Engineer: How does a small helical binder cover a surface where exposed methionines and valines lie among charged side chains? Nonpolar groups favor burial, while charges are costly to take out of water.

The target is a bacterial MafI family immunity protein: MNITRDVLADRLKFYLNGQLSLESLVSWAEDAMMEGEFEDRDLPLIRDIVAKLGVADVAAFGLTWEDARSMLEALGYRPKLSFELMER

The starting design is a 71-residue minibinder: SIFAEMLKFMLQVLFDLAVEAGMSAETIKESLQIWHDSLARKVKKKGAKKSELQELKDFLEELKDKADAMS

Backbone model:
Amino acid sequence: MNITRDVLADRLKFYLNGQLSLESLVSWAEDAMMEGEFEDRDLPLIRDIVAKLGVADVAAFGLTWEDARSMLEALGYRPKLSFELMER
Amino acid sequence: SIFAEMLKFMLQVLFDLAVEAGMSAETIKESLQIWHDSLARKVKKKGAKKSELQELKDFLEELKDKADAMS
Repeated sequence: MNITRDVLADRLKFYLNGQLSLESLVSWAEDAMMEGEFEDRDLPLIRDIVAKLGVADVAAFGLTWEDARSMLEALGYRPKLSFELMER
Repeated sequence: SIFAEMLKFMLQVLFDLAVEAGMSAETIKESLQIWHDSLARKVKKKGAKKSELQELKDFLEELKDKADAMS
């Protein structure tokens, strides 16, 4: 499993878009720490974020929207929020 | 080993976040234990060595002692 800035950012994007549960994100992060090959260029940044994700299911913290936004910004992404009117 | 070092790093991150959150020593220890037990089962299925599991458990106990010392 090759862990790059973009791979990590995609996981966070899927979580924030409701396409990935917190449980699945945490499980992915645990697997990444155990079996992942981290991109050398950004290794400390990526590893720190992945480790924080891997422990995010501890009941006392969770993972807030602000936490995920800050992680994406550190990875070079600015989240944009949009709303679509659902059918009446 | 590198594998054990990564797992211990995650335990350290959990400890640091719990301290930053102002958790009691008892809550920190419980959180560490729960996470360790879940992860230990997962890594055992992936073929972790007995020595690696022991390193993780030793570090868990070290962090628990540190939490008690801070309270």

Analyst: All structures and binding outcomes here are computed, not measured. The binder lays two helices on a mostly helical site. Helix 1 is largely nonpolar where it meets target Met33, Ala51 and Val55, while helix 2 reaches target Met34 and the neighboring acids Glu30, Asp31 and Glu35.

Engineer: What does Met6Leu do in binder helix 1?

Analyst: It is predicted to destabilize the complex. Met6 rests against target Met33, and the leucine variant cannot be placed reliably, so its contacts are unknown. A flexible, unbranched chain may fit here more easily than a branched one.

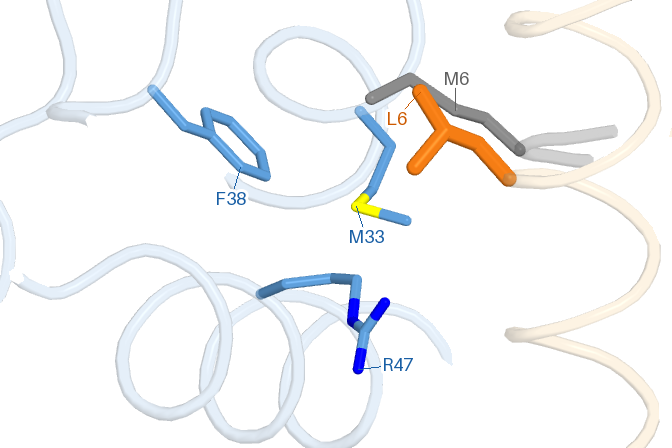
Met6Leu is shown near target Met33, Phe38 and Arg47, with the old side chain gray, the new one orange and target residues blue. Dashes in these pictures mark polar contacts in a single prediction; the text counts only contacts that most of the models share.

Engineer: What about Phe3Tyr and Leu14Ser in helix 1, with Lys42Arg in helix 2?

Analyst: Predicted stability is about the same, so the start remains the running best. The binder shifts, Tyr3 only grazes target Met34, and Ser14 keeps target Phe61 but loses Val55 and Val58. Arg42 pairs with target Glu30 and Asp57, where lysine paired with Glu30 and Asp31, and hydrogen-bonds to the Gly54 backbone. Gains and losses may cancel.

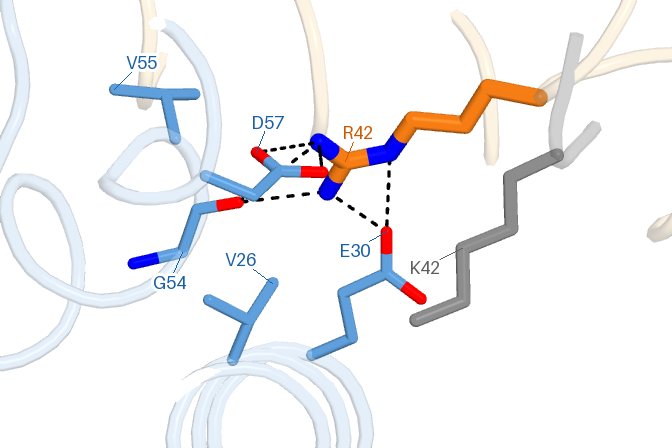
Lys42Arg is shown near target Glu30, Gly54 and Asp57, with the old binder laid onto the new pose.

Engineer: And Lys46Arg, farther along helix 2?

Analyst: The modelled interface holds level, and the edit is not kept. Lysine lies against target Met34 and forms a salt bridge with Glu35. Arginine bridges Asp31 and Glu35 but gives up the packing, apparently an even trade.

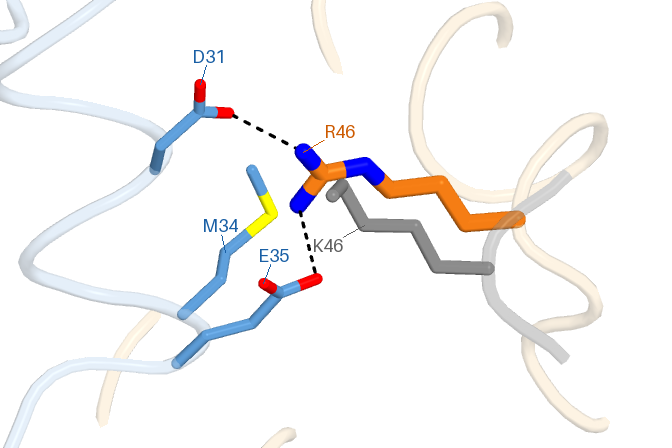
Lys46Arg is shown with target Asp31, Met34 and Glu35.

Engineer: How do Val13Met, Ala18Tyr and Lys42Ser fare together?

Analyst: This variant is expected to be a far weaker binder, and it has no dependable pose. Beforehand, Val13 touches target Ala51 and Lys52, Ala18 skims Phe61, and Lys42 pairs with Glu30 and Asp31. Crowding along helix 1 or lost salt bridges could be responsible, but the edits cannot be separated.

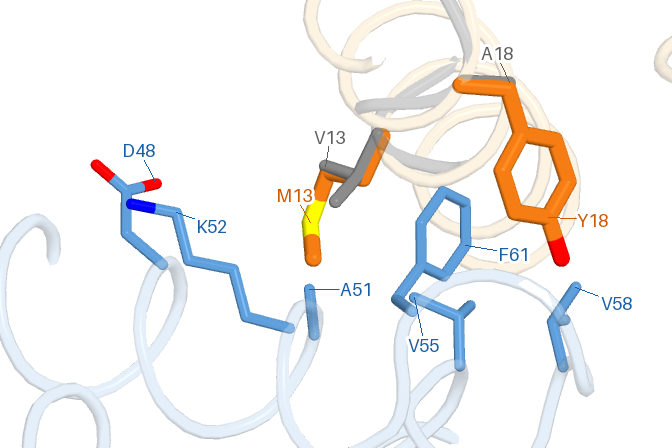
Val13Met and Ala18Tyr are shown near target Ala51, Lys52 and Phe61, with the variant laid onto the earlier design's pose.

Engineer: What happens with Phe9Gln in helix 1?

Analyst: The modelled interface deteriorates. The ring covers target Arg47, Asp48 and Ala51, while the glutamine variant's placement is uncertain. A polar amide probably cannot replace a broad nonpolar face against the carbon portions of those residues.

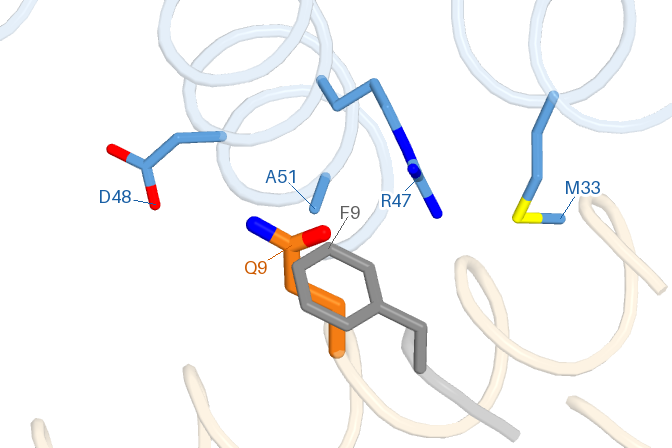
Phe9Gln is shown with target Met33, Arg47, Asp48 and Ala51.

Engineer: And Val13Asn, one turn along?

Analyst: Expected binding hardly changes, and the start stays. Valine contacts target Ala51 and Lys52, whereas asparagine only brushes Lys52. The pose shifts, loosening other helix 1 contacts while binder Lys42 gains a salt bridge to target Asp57, which may compensate.

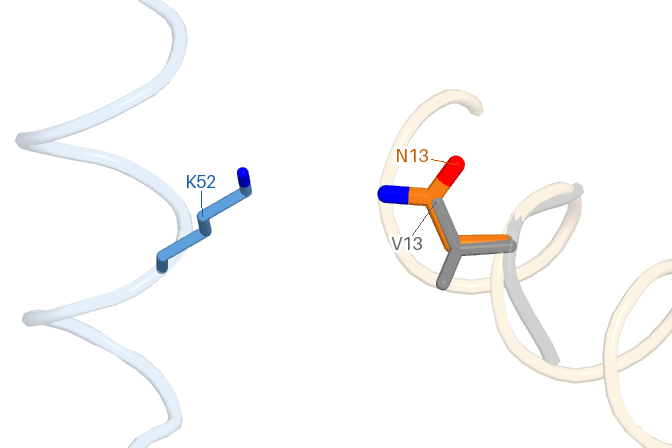
Val13Asn is shown beside target Lys52, with the old binder laid onto the new pose.

Engineer: What does Val43Trp do in helix 2?

Analyst: It is predicted to stabilize the complex greatly, and this variant becomes the running best. Both side chains touch target Met34, but the broad indole plausibly covers more of that polarizable, sulfur-containing chain. Helix 1 also gains contacts: binder Leu7 meets target Met33 and Met34, and binder Phe3 reaches target Glu35.

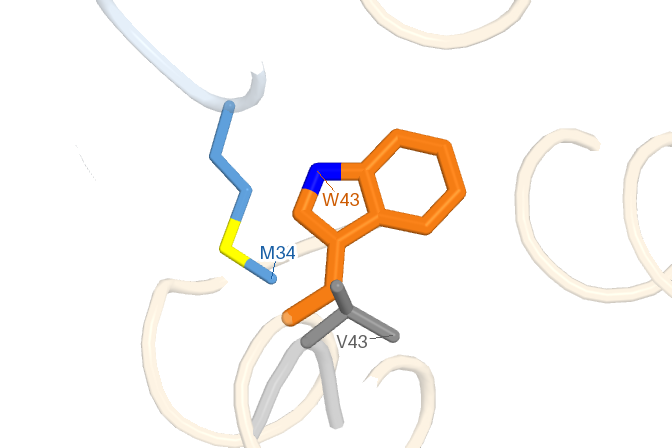
Val43Trp is shown beside target Met34.

Engineer: What about Trp43Phe at that same position?

Analyst: The modelled interface deteriorates sharply, so tryptophan stays. Phenylalanine touches target Glu30 and Met33 as well as Met34, but binder Leu39 loses target Met34, and binder Lys42 loses its hydrogen bonds to target Ser27. Being aromatic seems insufficient. The indole's size and shape may hold neighboring residues in place.

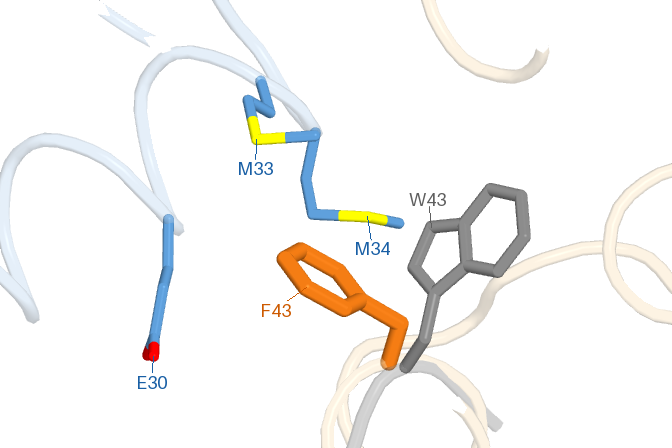
Trp43Phe is shown with target Glu30, Met33 and Met34, with the old binder laid onto the new pose.

Engineer: How about Ser31Lys, Trp35Lys and Ser38Arg, all in helix 2?

Analyst: The variant is expected to be a stronger binder, and all three edits carry forward. Neither serine has a steady target contact. Now Lys31 lies against target Val58 and hydrogen-bonds to its backbone, while Arg38 pairs with target Glu23 and Glu30. Lys35 keeps tryptophan's contacts with target Val55 and the Gly54 backbone, adding Val58 packing and salt bridges to Glu30 and Asp57. Matching the acidic patch probably helps, though the credit belongs to the group.

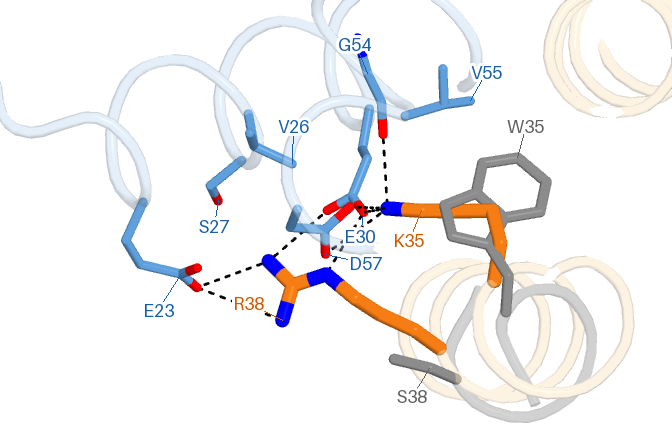
Trp35Lys and Ser38Arg are shown with target Glu23, Glu30, Gly54, Val55 and Asp57.

Engineer: What follows from Phe3Leu, Leu14Trp and Lys42Met?

Analyst: Together they are predicted to destabilize the complex severely. Leu3 still touches target Met34, and Trp14 meets target Val55 and Val58 as leucine did. Met42 stays against the target but cannot keep lysine's salt bridges to Glu30 and Asp31 or its hydrogen bonds to Ser27. That loss is a plausible cause, although this variant does not isolate it.

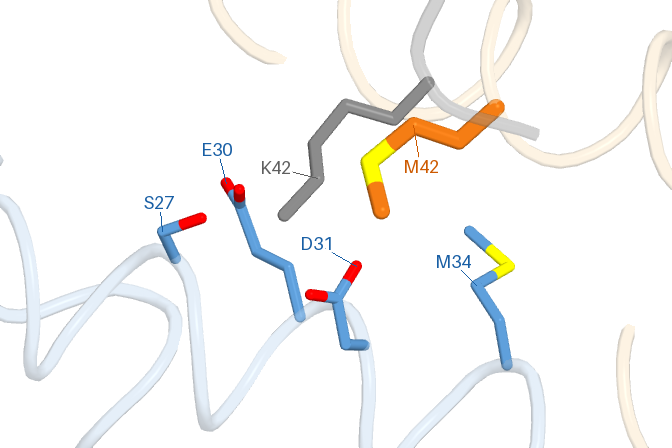
Lys42Met is shown with target Ser27, Glu30, Asp31 and Met34.

Engineer: And Phe3Ala alone?

Analyst: Predicted stability is essentially unchanged, so Phe3 stays. Alanine retains target Met34 and loses Glu35. The ring, near the start of helix 1, appears dispensable.

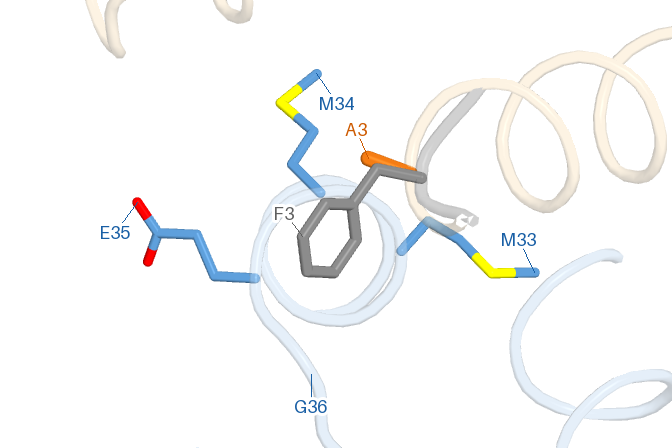
Phe3Ala is shown with target Met33, Met34, Glu35 and Gly36.

Engineer: What does Lys31Met do?

Analyst: It leaves the modelled interface about as good as before, and is not kept. Methionine touches target Ala59 in place of lysine's packing and backbone hydrogen bond at Val58. This suggests that neither that bond nor the charge is essential.

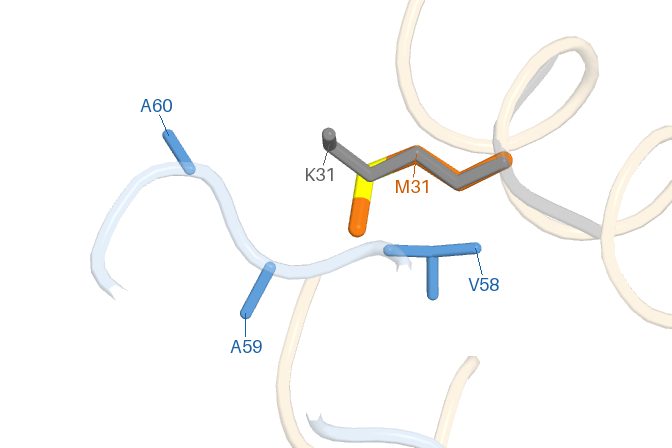
Lys31Met is shown with target Val58, Ala59 and Ala60.

Engineer: How do Leu17Glu and Ala21Asn in helix 1 fare with Leu39Ile in helix 2?

Analyst: Binding is expected to be similar, and the running best stands. Binder positions 17 and 21 only skim the target before and after, which may explain their tolerance of polar groups. Isoleucine preserves leucine's contacts with target Glu30 and Met34.

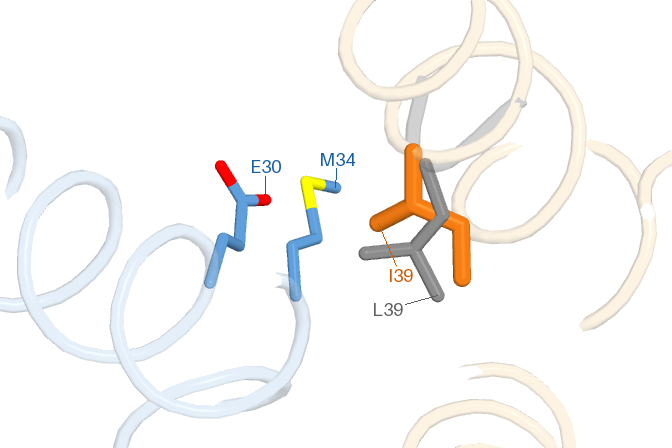
Leu39Ile is shown with target Glu30 and Met34.

Engineer: What about Phe3Glu?

Analyst: The complex is predicted to be about equally stable, so the edit is left behind. Glutamate keeps the ring's contact with target Met34 but not Glu35, and binder Leu7 loses target Met33. An acid may be tolerated because its charge can stay in water.

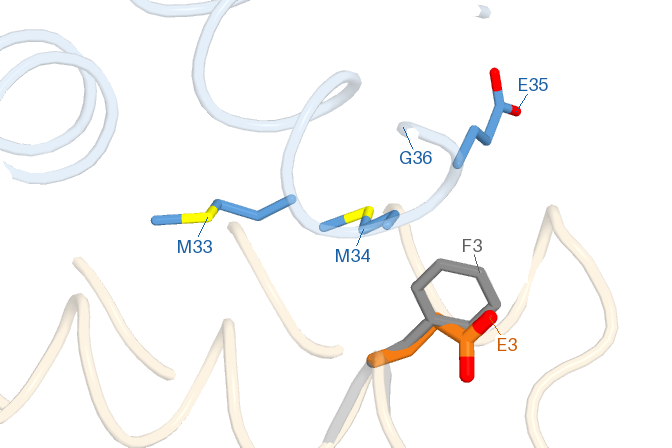
Phe3Glu is shown with target Met33, Met34, Glu35 and Gly36.

Engineer: And Val13Tyr?

Analyst: The modelled interface neither improves nor deteriorates appreciably, and valine stays. Tyrosine meets the same target residues, Ala51 and Lys52, while binder Lys35 loses target Val55. There seems to be room for bulk here but little reward.

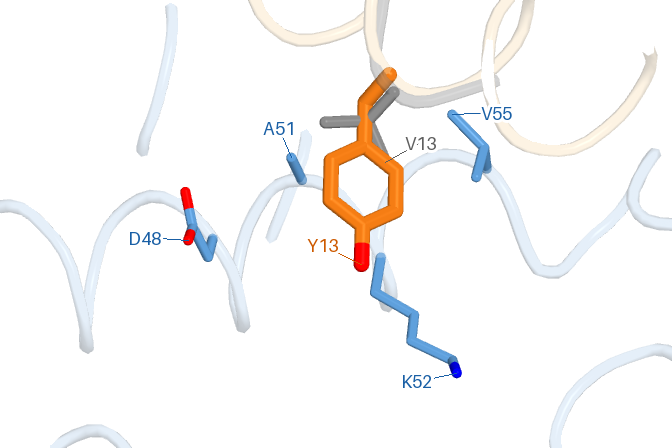
Val13Tyr is shown with target Asp48, Ala51, Lys52 and Val55.

Engineer: What comes of Phe3Arg, Leu17Met and Lys46Arg?

Analyst: Expected binding is on a par with the running best, which is retained. Arg3 keeps the ring's partners and adds hydrogen bonds to the backbone of target Met34 and Gly36. Met17 remains peripheral, and Arg46 preserves lysine's salt bridges to target Asp31 and Glu35. The new hydrogen bonds may merely replace bonds to water.

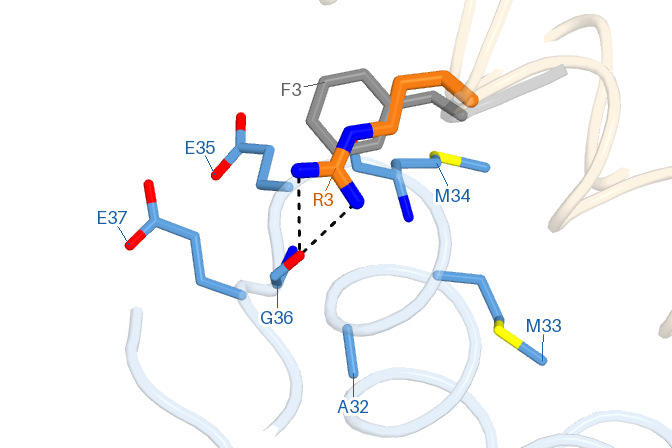
Phe3Arg is shown with target Met34, Glu35, Gly36 and their neighbors.

Engineer: How about Phe3Glu, Lys31Ile and Lys35Tyr?

Analyst: A weaker binder is expected. Glu3 makes only glancing contact, and Ile31 touches target Val58 without lysine's hydrogen bond. Tyr35 keeps the bond to the target's Gly54 backbone but loses the salt bridges to Glu30 and Asp57. Since Phe3Glu and Lys31Met are each neutral alone, Lys35Tyr is the likeliest cause, though isoleucine or the combination could contribute.

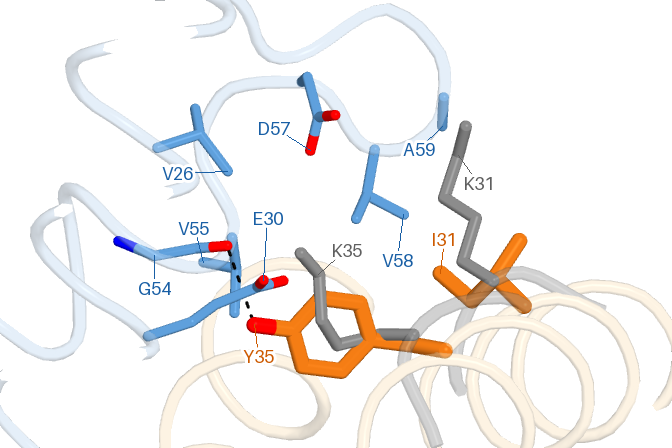
Lys35Tyr and Lys31Ile are shown with target Glu30, Gly54, Val55, Asp57 and Val58.

Engineer: Which design is best overall?

Analyst: The one carrying Ser31Lys, Trp35Lys, Ser38Arg and Val43Trp. It is expected to be a far stronger binder than the start, and its interface is modelled with confidence.

Its sequence is: SIFAEMLKFMLQVLFDLAVEAGMSAETIKEKLQIKHDRLARKWKKKGAKKSELQELKDFLEELKDKADAMS

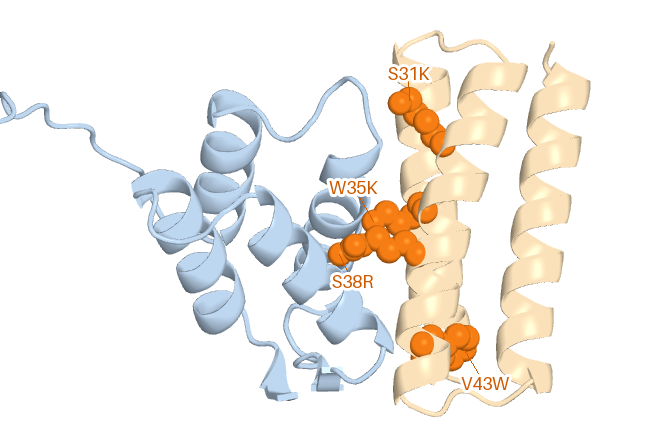
The whole final complex is shown with the target pale blue, the binder pale orange and side chains that differ from the start as orange spheres.

Engineer: So what does this target want from a binder?

Analyst: The predictions favor nonpolar cover for its methionines, with positive charges along its acidic patch. On binder helix 2, that means tryptophan at 43 against target Met34, with leucine or isoleucine at 39. Lys35, Arg38 and lysine or arginine at 42 and 46 face target Glu23, Glu30, Asp31, Glu35 and Asp57. On helix 1, the predictions favor Met6 against target Met33 and Phe9 across target Arg47, Asp48 and Ala51. Binder Met10 also sits centrally, though no edit tests it.

Binder positions 3, 13, 17, 21 and 31 accept some quite different side chains without predicted gain. The changes to avoid are leucine at 6, glutamine at 9 and a smaller residue at 43. Removing the positive charge at 35 or 42 also looks unfavorable, although that evidence comes only from combined edits.